# Mutating a minibinder against ribosome-binding factor A

The target was ribosome-binding factor A: MDSLRTTKISRLLQKELGELFRLETQKMRGMMISVTEVRVSPDLSIARVYLSIFPEDNSKAVIKAIQERAATVRFDLGKQVGSQLRKIPELIFHLDTSISYAERIDELLRQNPTSPVSEDEEQ

The starting minibinder was: SSDEEIEEKKEELKEAVESGEMSPLLAELEFVIFLAEVPSAYSEEAYDRFSEFLSEQEAKLLAANQ

Co-folded model of the target and the binder:
Amino acid sequence: MDSLRTTKISRLLQKELGELFRLETQKMRGMMISVTEVRVSPDLSIARVYLSIFPEDNSKAVIKAIQERAATVRFDLGKQVGSQLRKIPELIFHLDTSISYAERIDELLRQNPTSPVSEDEEQ
Amino acid sequence: SSDEEIEEKKEELKEAVESGEMSPLLAELEFVIFLAEVPSAYSEEAYDRFSEFLSEQEAKLLAANQ
Repeated sequence: MDSLRTTKISRLLQKELGELFRLETQKMRGMMISVTEVRVSPDLSIARVYLSIFPEDNSKAVIKAIQERAATVRFDLGKQVGSQLRKIPELIFHLDTSISYAERIDELLRQNPTSPVSEDEEQ
Repeated sequence: SSDEEIEEKKEELKEAVESGEMSPLLAELEFVIFLAEVPSAYSEEAYDRFSEFLSEQEAKLLAANQ
């Protein structure tokens, strides 16, 4: 299994898991879950998914809740990528604590400036 | 009181999950956020009981999609 293939699969999973979490939390107030990295084992049996969770005060409870529901997340992931992957890895979620509060605030300000453009289709 | 607020939120989320309007994951995340705003003395027990309910609903959903 070459590293180029695992890199492509890792990028695919990061994109698709990011979309799943964004859709799940789209209507929630005060929570943001981002997929910062996905590392896939060479045989595709396991994918380690690194999550940045805001606010950090709840991050341990949120990661625990996500891991408790990993089977459902994996099932939904399989619906999105089943035509591209023959094997859907088991998901293990980790907190990514490398992002500071200052960096989170800067990111939120870039995503949502004082006069943001509204879009209907993403609600 | 906090106990009344917790029970009202649990019933709201249970109904949404049972009707299919809300996934078990989303309901659990909503409850985690809600519990962050109540006194911590009640949060762990309330979460555990609600999480057990969600696990039962998840098992039903996964079985139905076989």

All structures and binding effects here were computed, not measured, and would need confirming by experiment.

## Around the target's Arg69

The first trial, S51D+S55A, was predicted to bind worse than the starting design, which remained the running best. Both serines, on the binder's third helix, had hydrogen-bonded to the target's Arg69. The variant could not be placed reliably on the target, so its contacts were unknown, although alanine has no hydroxyl to continue such a bond.

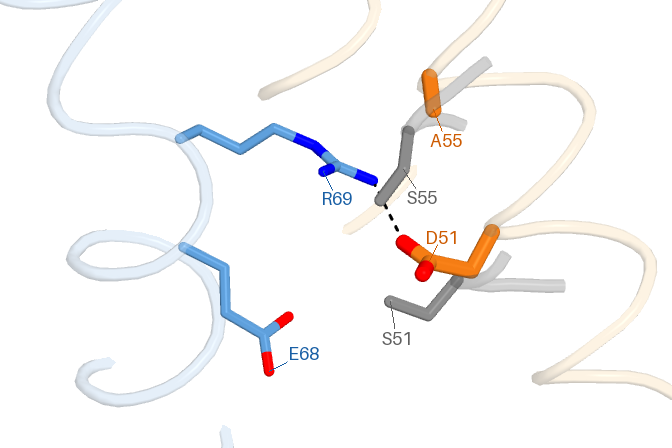
S51D+S55A by the target's Glu68 and Arg69, with old side chains gray, new ones orange and target residues blue. The close-ups each come from a single predicted structure, whose polar contacts are dashed; the discussion ignores those that don't recur across predictions.

L25Q+E58Q was strongly disfavored by the calculation. Leu25, on the binder's second helix, had nestled against the target's Glu24, Ile66 and Arg69. Glu58, on its third, had formed a salt bridge with the target's Arg69 and a hydrogen bond with Thr72. No dependable complex emerged; losing either a hydrophobic side chain or a negative charge could have been responsible.

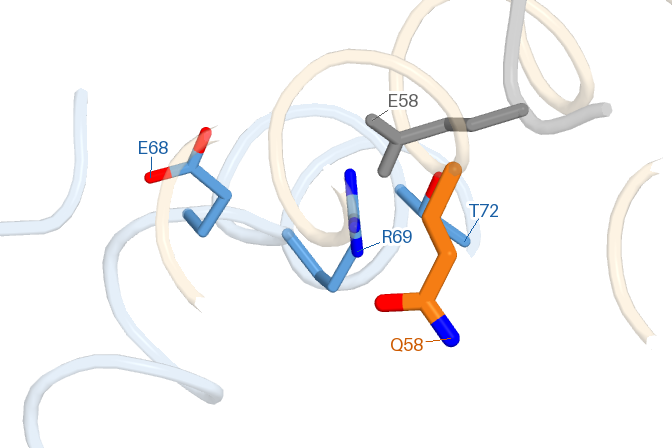
E58Q laid onto the earlier design's pose, near the target's Arg69 and Thr72.

I33K+E58L was expected to hurt. It put a charge where the binder's Ile33, on the second helix, had touched the target's nonpolar Met31, and removed the acid that paired with the target's Arg69. Either mismatch was plausible, but the new geometry was uncertain.

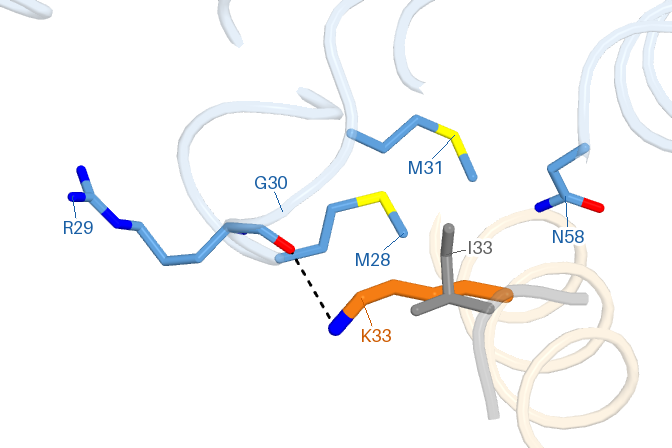
I33K with the target's Met28, Met31 and Asn58.

Y47F+E58M was predicted to be very damaging. The binder's Tyr47, on the third helix, had only grazed the target's Ala65, whereas Glu58 had made polar bonds that methionine could not reproduce. Suspicion therefore fell on position 58, though the mutations came together and gave no trustworthy structure.

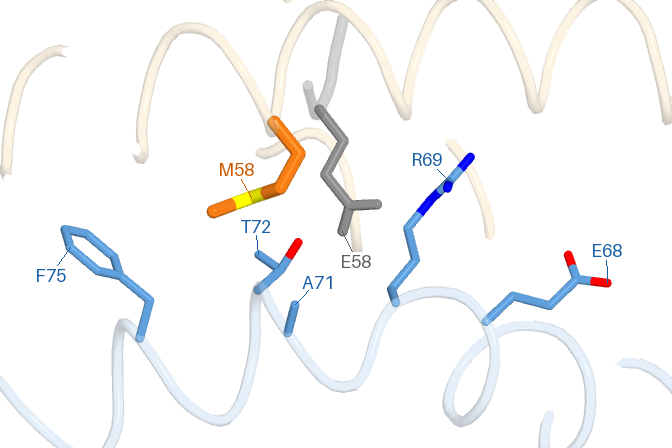
E58M with the target's Arg69, Thr72 and Phe75.

L26E+S51Y was predicted to bind far worse. The binder's Leu26, on the second helix, had rested on the target's Met28, an unlikely partner for a carboxylate. Tyrosine may also have been too bulky where the binder's Ser51 had bonded to the target's Arg69. Without a reliable placement, the causes could not be separated.

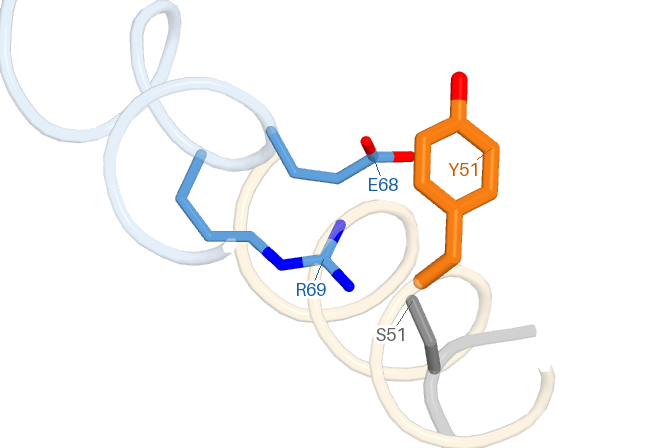
S51Y overlaid on the earlier design's pose, by the target's Glu68 and Arg69.

The single mutation L54F was computed to be unfavorable. Leu54, on the binder's third helix, had just brushed the target's Arg69. A rigid ring might have crowded the bonds around that arginine, but the model was too uncertain to show this.

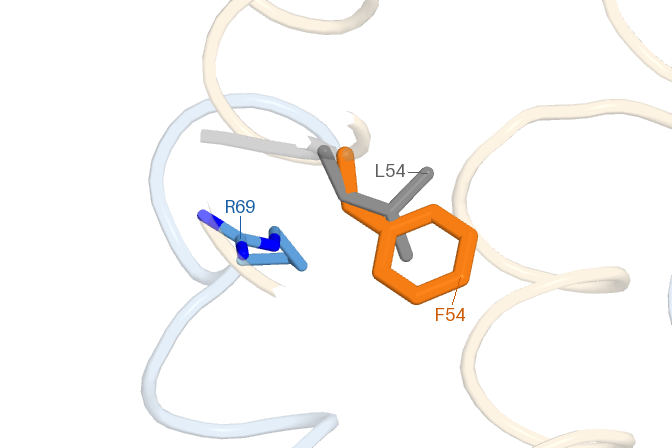
L54F beside the target's Arg69.

## The binder's loops and helical faces

The calculation disfavored S23Y+A36S. Ser23, in a binder loop, had hydrogen-bonded to the target's Glu24, while Ala36, on the second helix, had scarcely reached the target's Asn58. The new contacts were unresolved, but tyrosine holds its hydroxyl much farther from the backbone and may have forfeited the serine's bond.

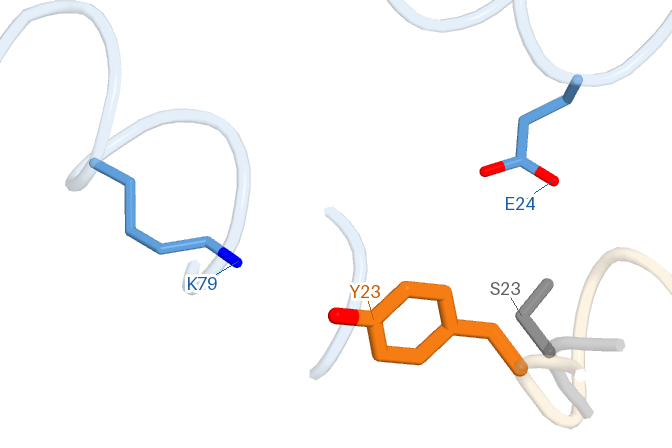
S23Y with the target's Glu24 and Lys79.

S51W+S55R was predicted to be damaging. Two small binder side chains that had bonded to the target's Arg69 became large ones, one of them positive like Arg69 itself. Crowding or repulsion could explain the result, though no credible arrangement was found.

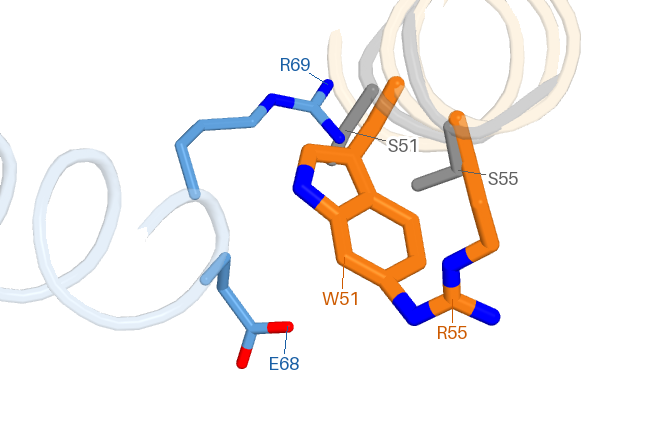
S51W+S55R by the target's Glu68 and Arg69.

S51N was predicted to be tolerated, faring about the same as the running best, and was not kept. The binder's Asn51 preserved the serine's hydrogen bonds to the target's Arg69, including the one involving backbone, and the binder's Leu29 gained contact with the target's Val62. A compact, neutral amide apparently could do the hydroxyl's job.

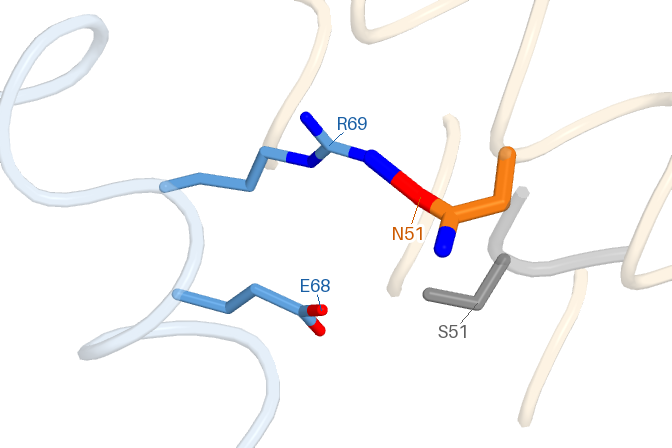
S51N near the target's Glu68 and Arg69.

S55Q was expected to hurt. Glutamine can form hydrogen bonds, as the binder's Ser55 had with the target's Arg69, yet the variant found no convincing position. Polarity alone seemed insufficient here, perhaps because the side chain also needed to be short.

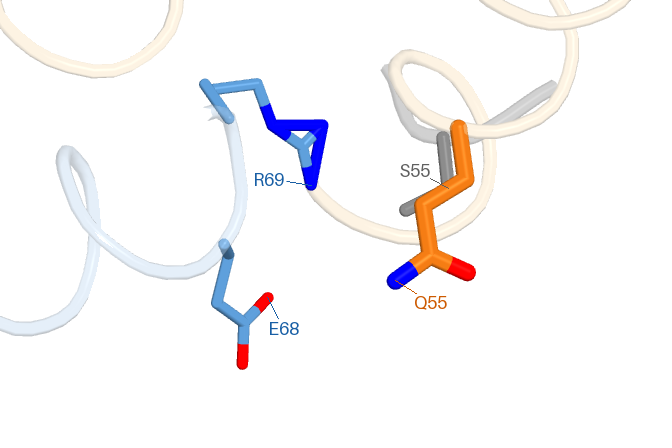
S55Q near the target's Glu68 and Arg69.

S51D+N65I was computed to be unfavorable. The binder's Ser51 had bonded to the target's Arg69, and its Asn65, in the terminal loop, had leaned on the target's Phe75. Aspartate might have been repelled by the target's Glu68, but with two mutations and an uncertain complex, this remained a guess.

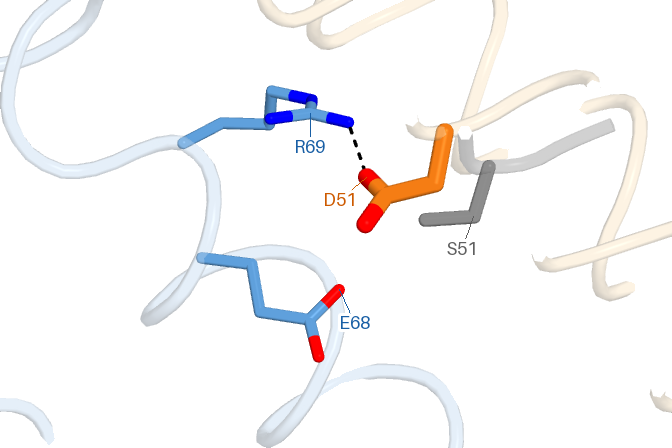
S51D with the target's Glu68 and Arg69.

L29K+S51E was predicted to bind much worse, leaving the starting design as the running best. Leu29, on the binder's second helix, had lain against the target's Met28, where burying a lysine would probably be costly. An acid also replaced the binder's Ser51 near the target's Glu68. Neither new side chain could be located with confidence.

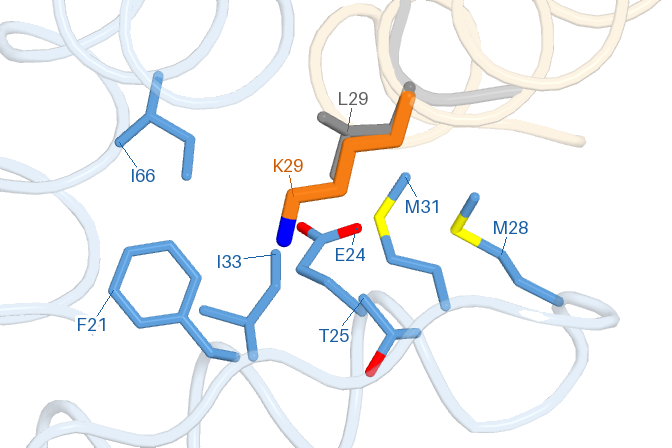
L29K laid onto the earlier design's pose, with the target's Phe21, Met28, Met31 and Ile66.

## Along the target's helix from Ala65 to Lys79

S51N+L61Y was strongly favored by the calculation and became the running best. Leu61, on the binder's third helix, had made no lasting contact. Tyr61 lay against the target's Thr72 and Phe75 and hydrogen-bonded to Asp76 and Lys79, a mixed surface suited to a ring with a polar tip. The binder's Asn51 bonded to the target's Glu68 and Arg69, and its Leu29 met the target's Val62. Since S51N alone had been neutral, the tyrosine probably supplied most of the gain.

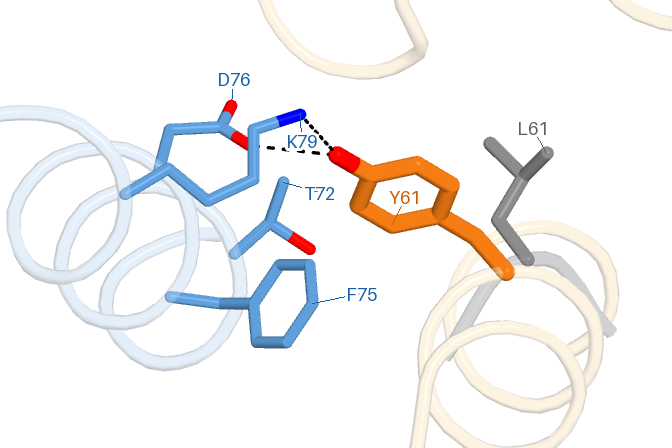
L61Y with the target's Thr72, Phe75, Asp76 and Lys79.

Added to that design, E28S was predicted to be advantageous and was carried forward. Glu28, on the binder's second helix, had touched the target's Ala65 and formed a salt bridge with Arg69, but also sat close to the target's negative Glu68. Ser28 only skimmed Ala65 and Arg69. Meanwhile, the binder's Tyr47 settled against the target's Ala65 and Glu68, and its Leu29 left the target's Val62. Relief of repulsion, together with the Tyr47 contacts, may have outweighed the lost salt bridge.

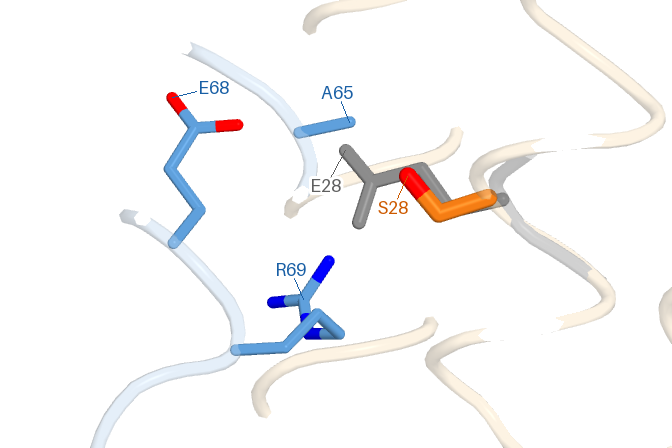
E28S by the target's Ala65, Glu68 and Arg69.

L25R+V32M was computed to be highly unfavorable. The binder's Arg25 gained salt bridges to the target's Glu24 and Asp76 and hydrogen bonds to Thr72, but gave up leucine's contacts with the target's Phe21 and Ile66. Met32, on the binder's second helix, touched the target's Ala61 as valine had. The binder's Tyr47 and Tyr61 lost their respective contacts with the target's Ala65 and Thr72. The new polar bonds apparently did not repay the lost packing.

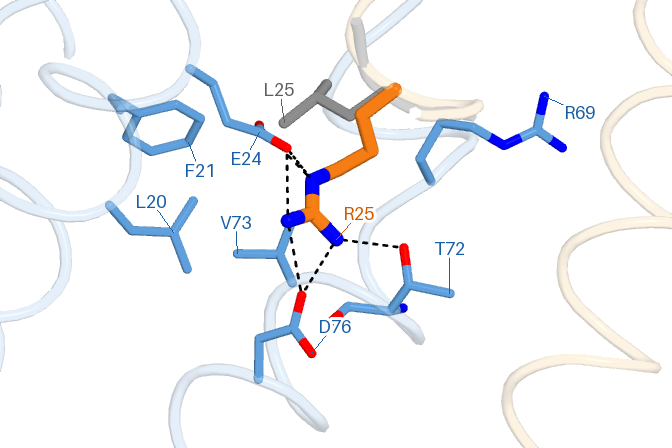
L25R with the target's Phe21, Glu24, Thr72 and Asp76.

## The binder's third helix and tail

A59K+L62M was expected to help, and both mutations joined the running best. The binder's position 59 had no persistent target contact before or after, and its Met62 rested on the target's Phe75 just as leucine had. The contacts did not explain the gain or reveal which mutation mattered.

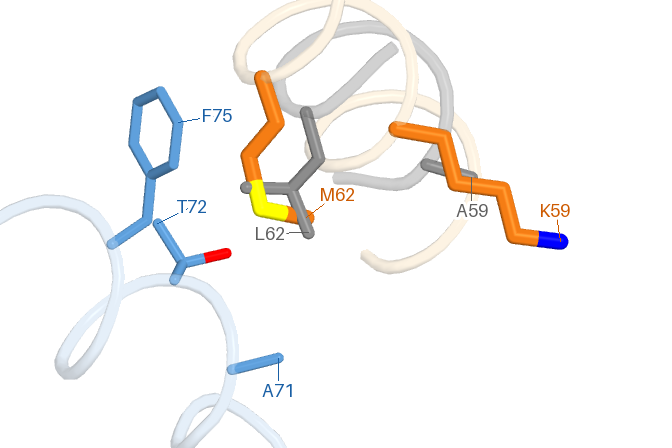
A59K+L62M with the target's Ala71, Thr72 and Phe75.

M62F+Q66W was predicted to bind worse. The binder's Phe62 reached the target's Ala71 and Thr72 as well as Phe75, while its terminal Trp66, like the glutamine before it, hardly met Phe75. Broader contact thus brought no benefit, for reasons the structure left unclear.

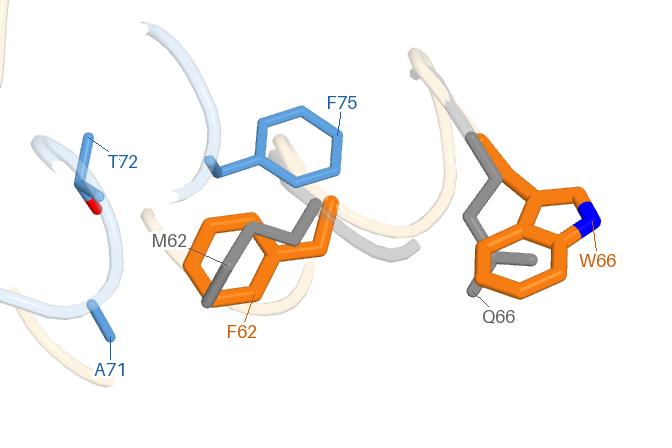
M62F+Q66W near the target's Ala71, Thr72 and Phe75.

The calculation heavily disfavored L54Y. In the running best, the binder's Leu54 sat against the target's Arg69. Tyrosine made only glancing contact there, and the binder's Tyr47 lost its packing against the target's Glu68. As with L54F, an aromatic ring seemed to fit less well than leucine.

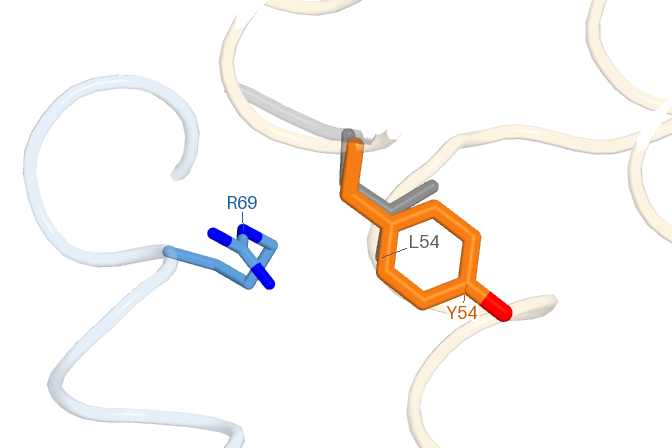
L54Y beside the target's Arg69.

E58N+M62T was predicted to be severely damaging. The binder's Asn58 still touched the target's Arg69 and hydrogen-bonded to Thr72, but the salt bridge was gone. The binder's Thr62 stayed on the target's Phe75, and its Asp48 gained a salt bridge to the target's Lys64. Losing the charge at position 58 was a likely cause, though the smaller threonine may have contributed.

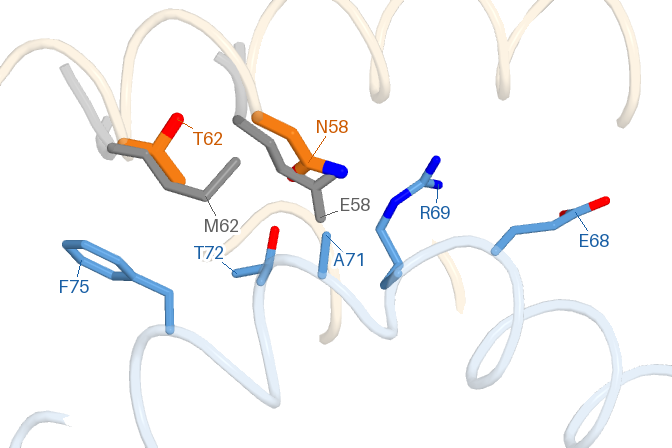
E58N+M62T with the target's Arg69, Thr72 and Phe75.

## The whole interface

The best design overall carried E28S+S51N+A59K+L61Y+L62M and was predicted to bind far better than the start: SSDEEIEEKKEELKEAVESGEMSPLLASLEFVIFLAEVPSAYSEEAYDRFNEFLSEQEKKYMAANQ

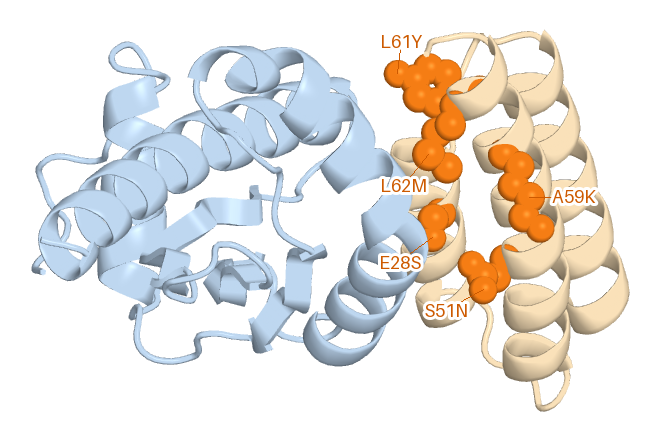
The final complex, with the target pale blue, the binder pale orange and side chains that differ from the start as orange spheres.

The predictions favored a binder that surrounded the target's Arg69 with glutamate at 58, serine at 55, a small neutral polar residue at 51 and leucine at 54. Every variant lacking the binder's Glu58 fared worse, although each carried a second mutation. At binder position 28, near the target's Glu68, serine was preferred to an acid.

The largest predicted gain came with the binder's Tyr61, which offered a ring to the target's Thr72 and Phe75 and a hydrogen bond to Asp76. The binder's Met62, also on Phe75, was favored together with Lys59. On its second helix, the best design kept hydrophobic Leu25, Leu26, Leu29 and Ile33 against a target surface that included Phe21, Met28, Met31 and Ile66.

The calculations argued against aromatic rings at binder position 54 and glutamine at 55. Less directly, through paired mutations, they disfavored charges in place of those second-helix hydrophobic residues, and acidic or bulky side chains at 51.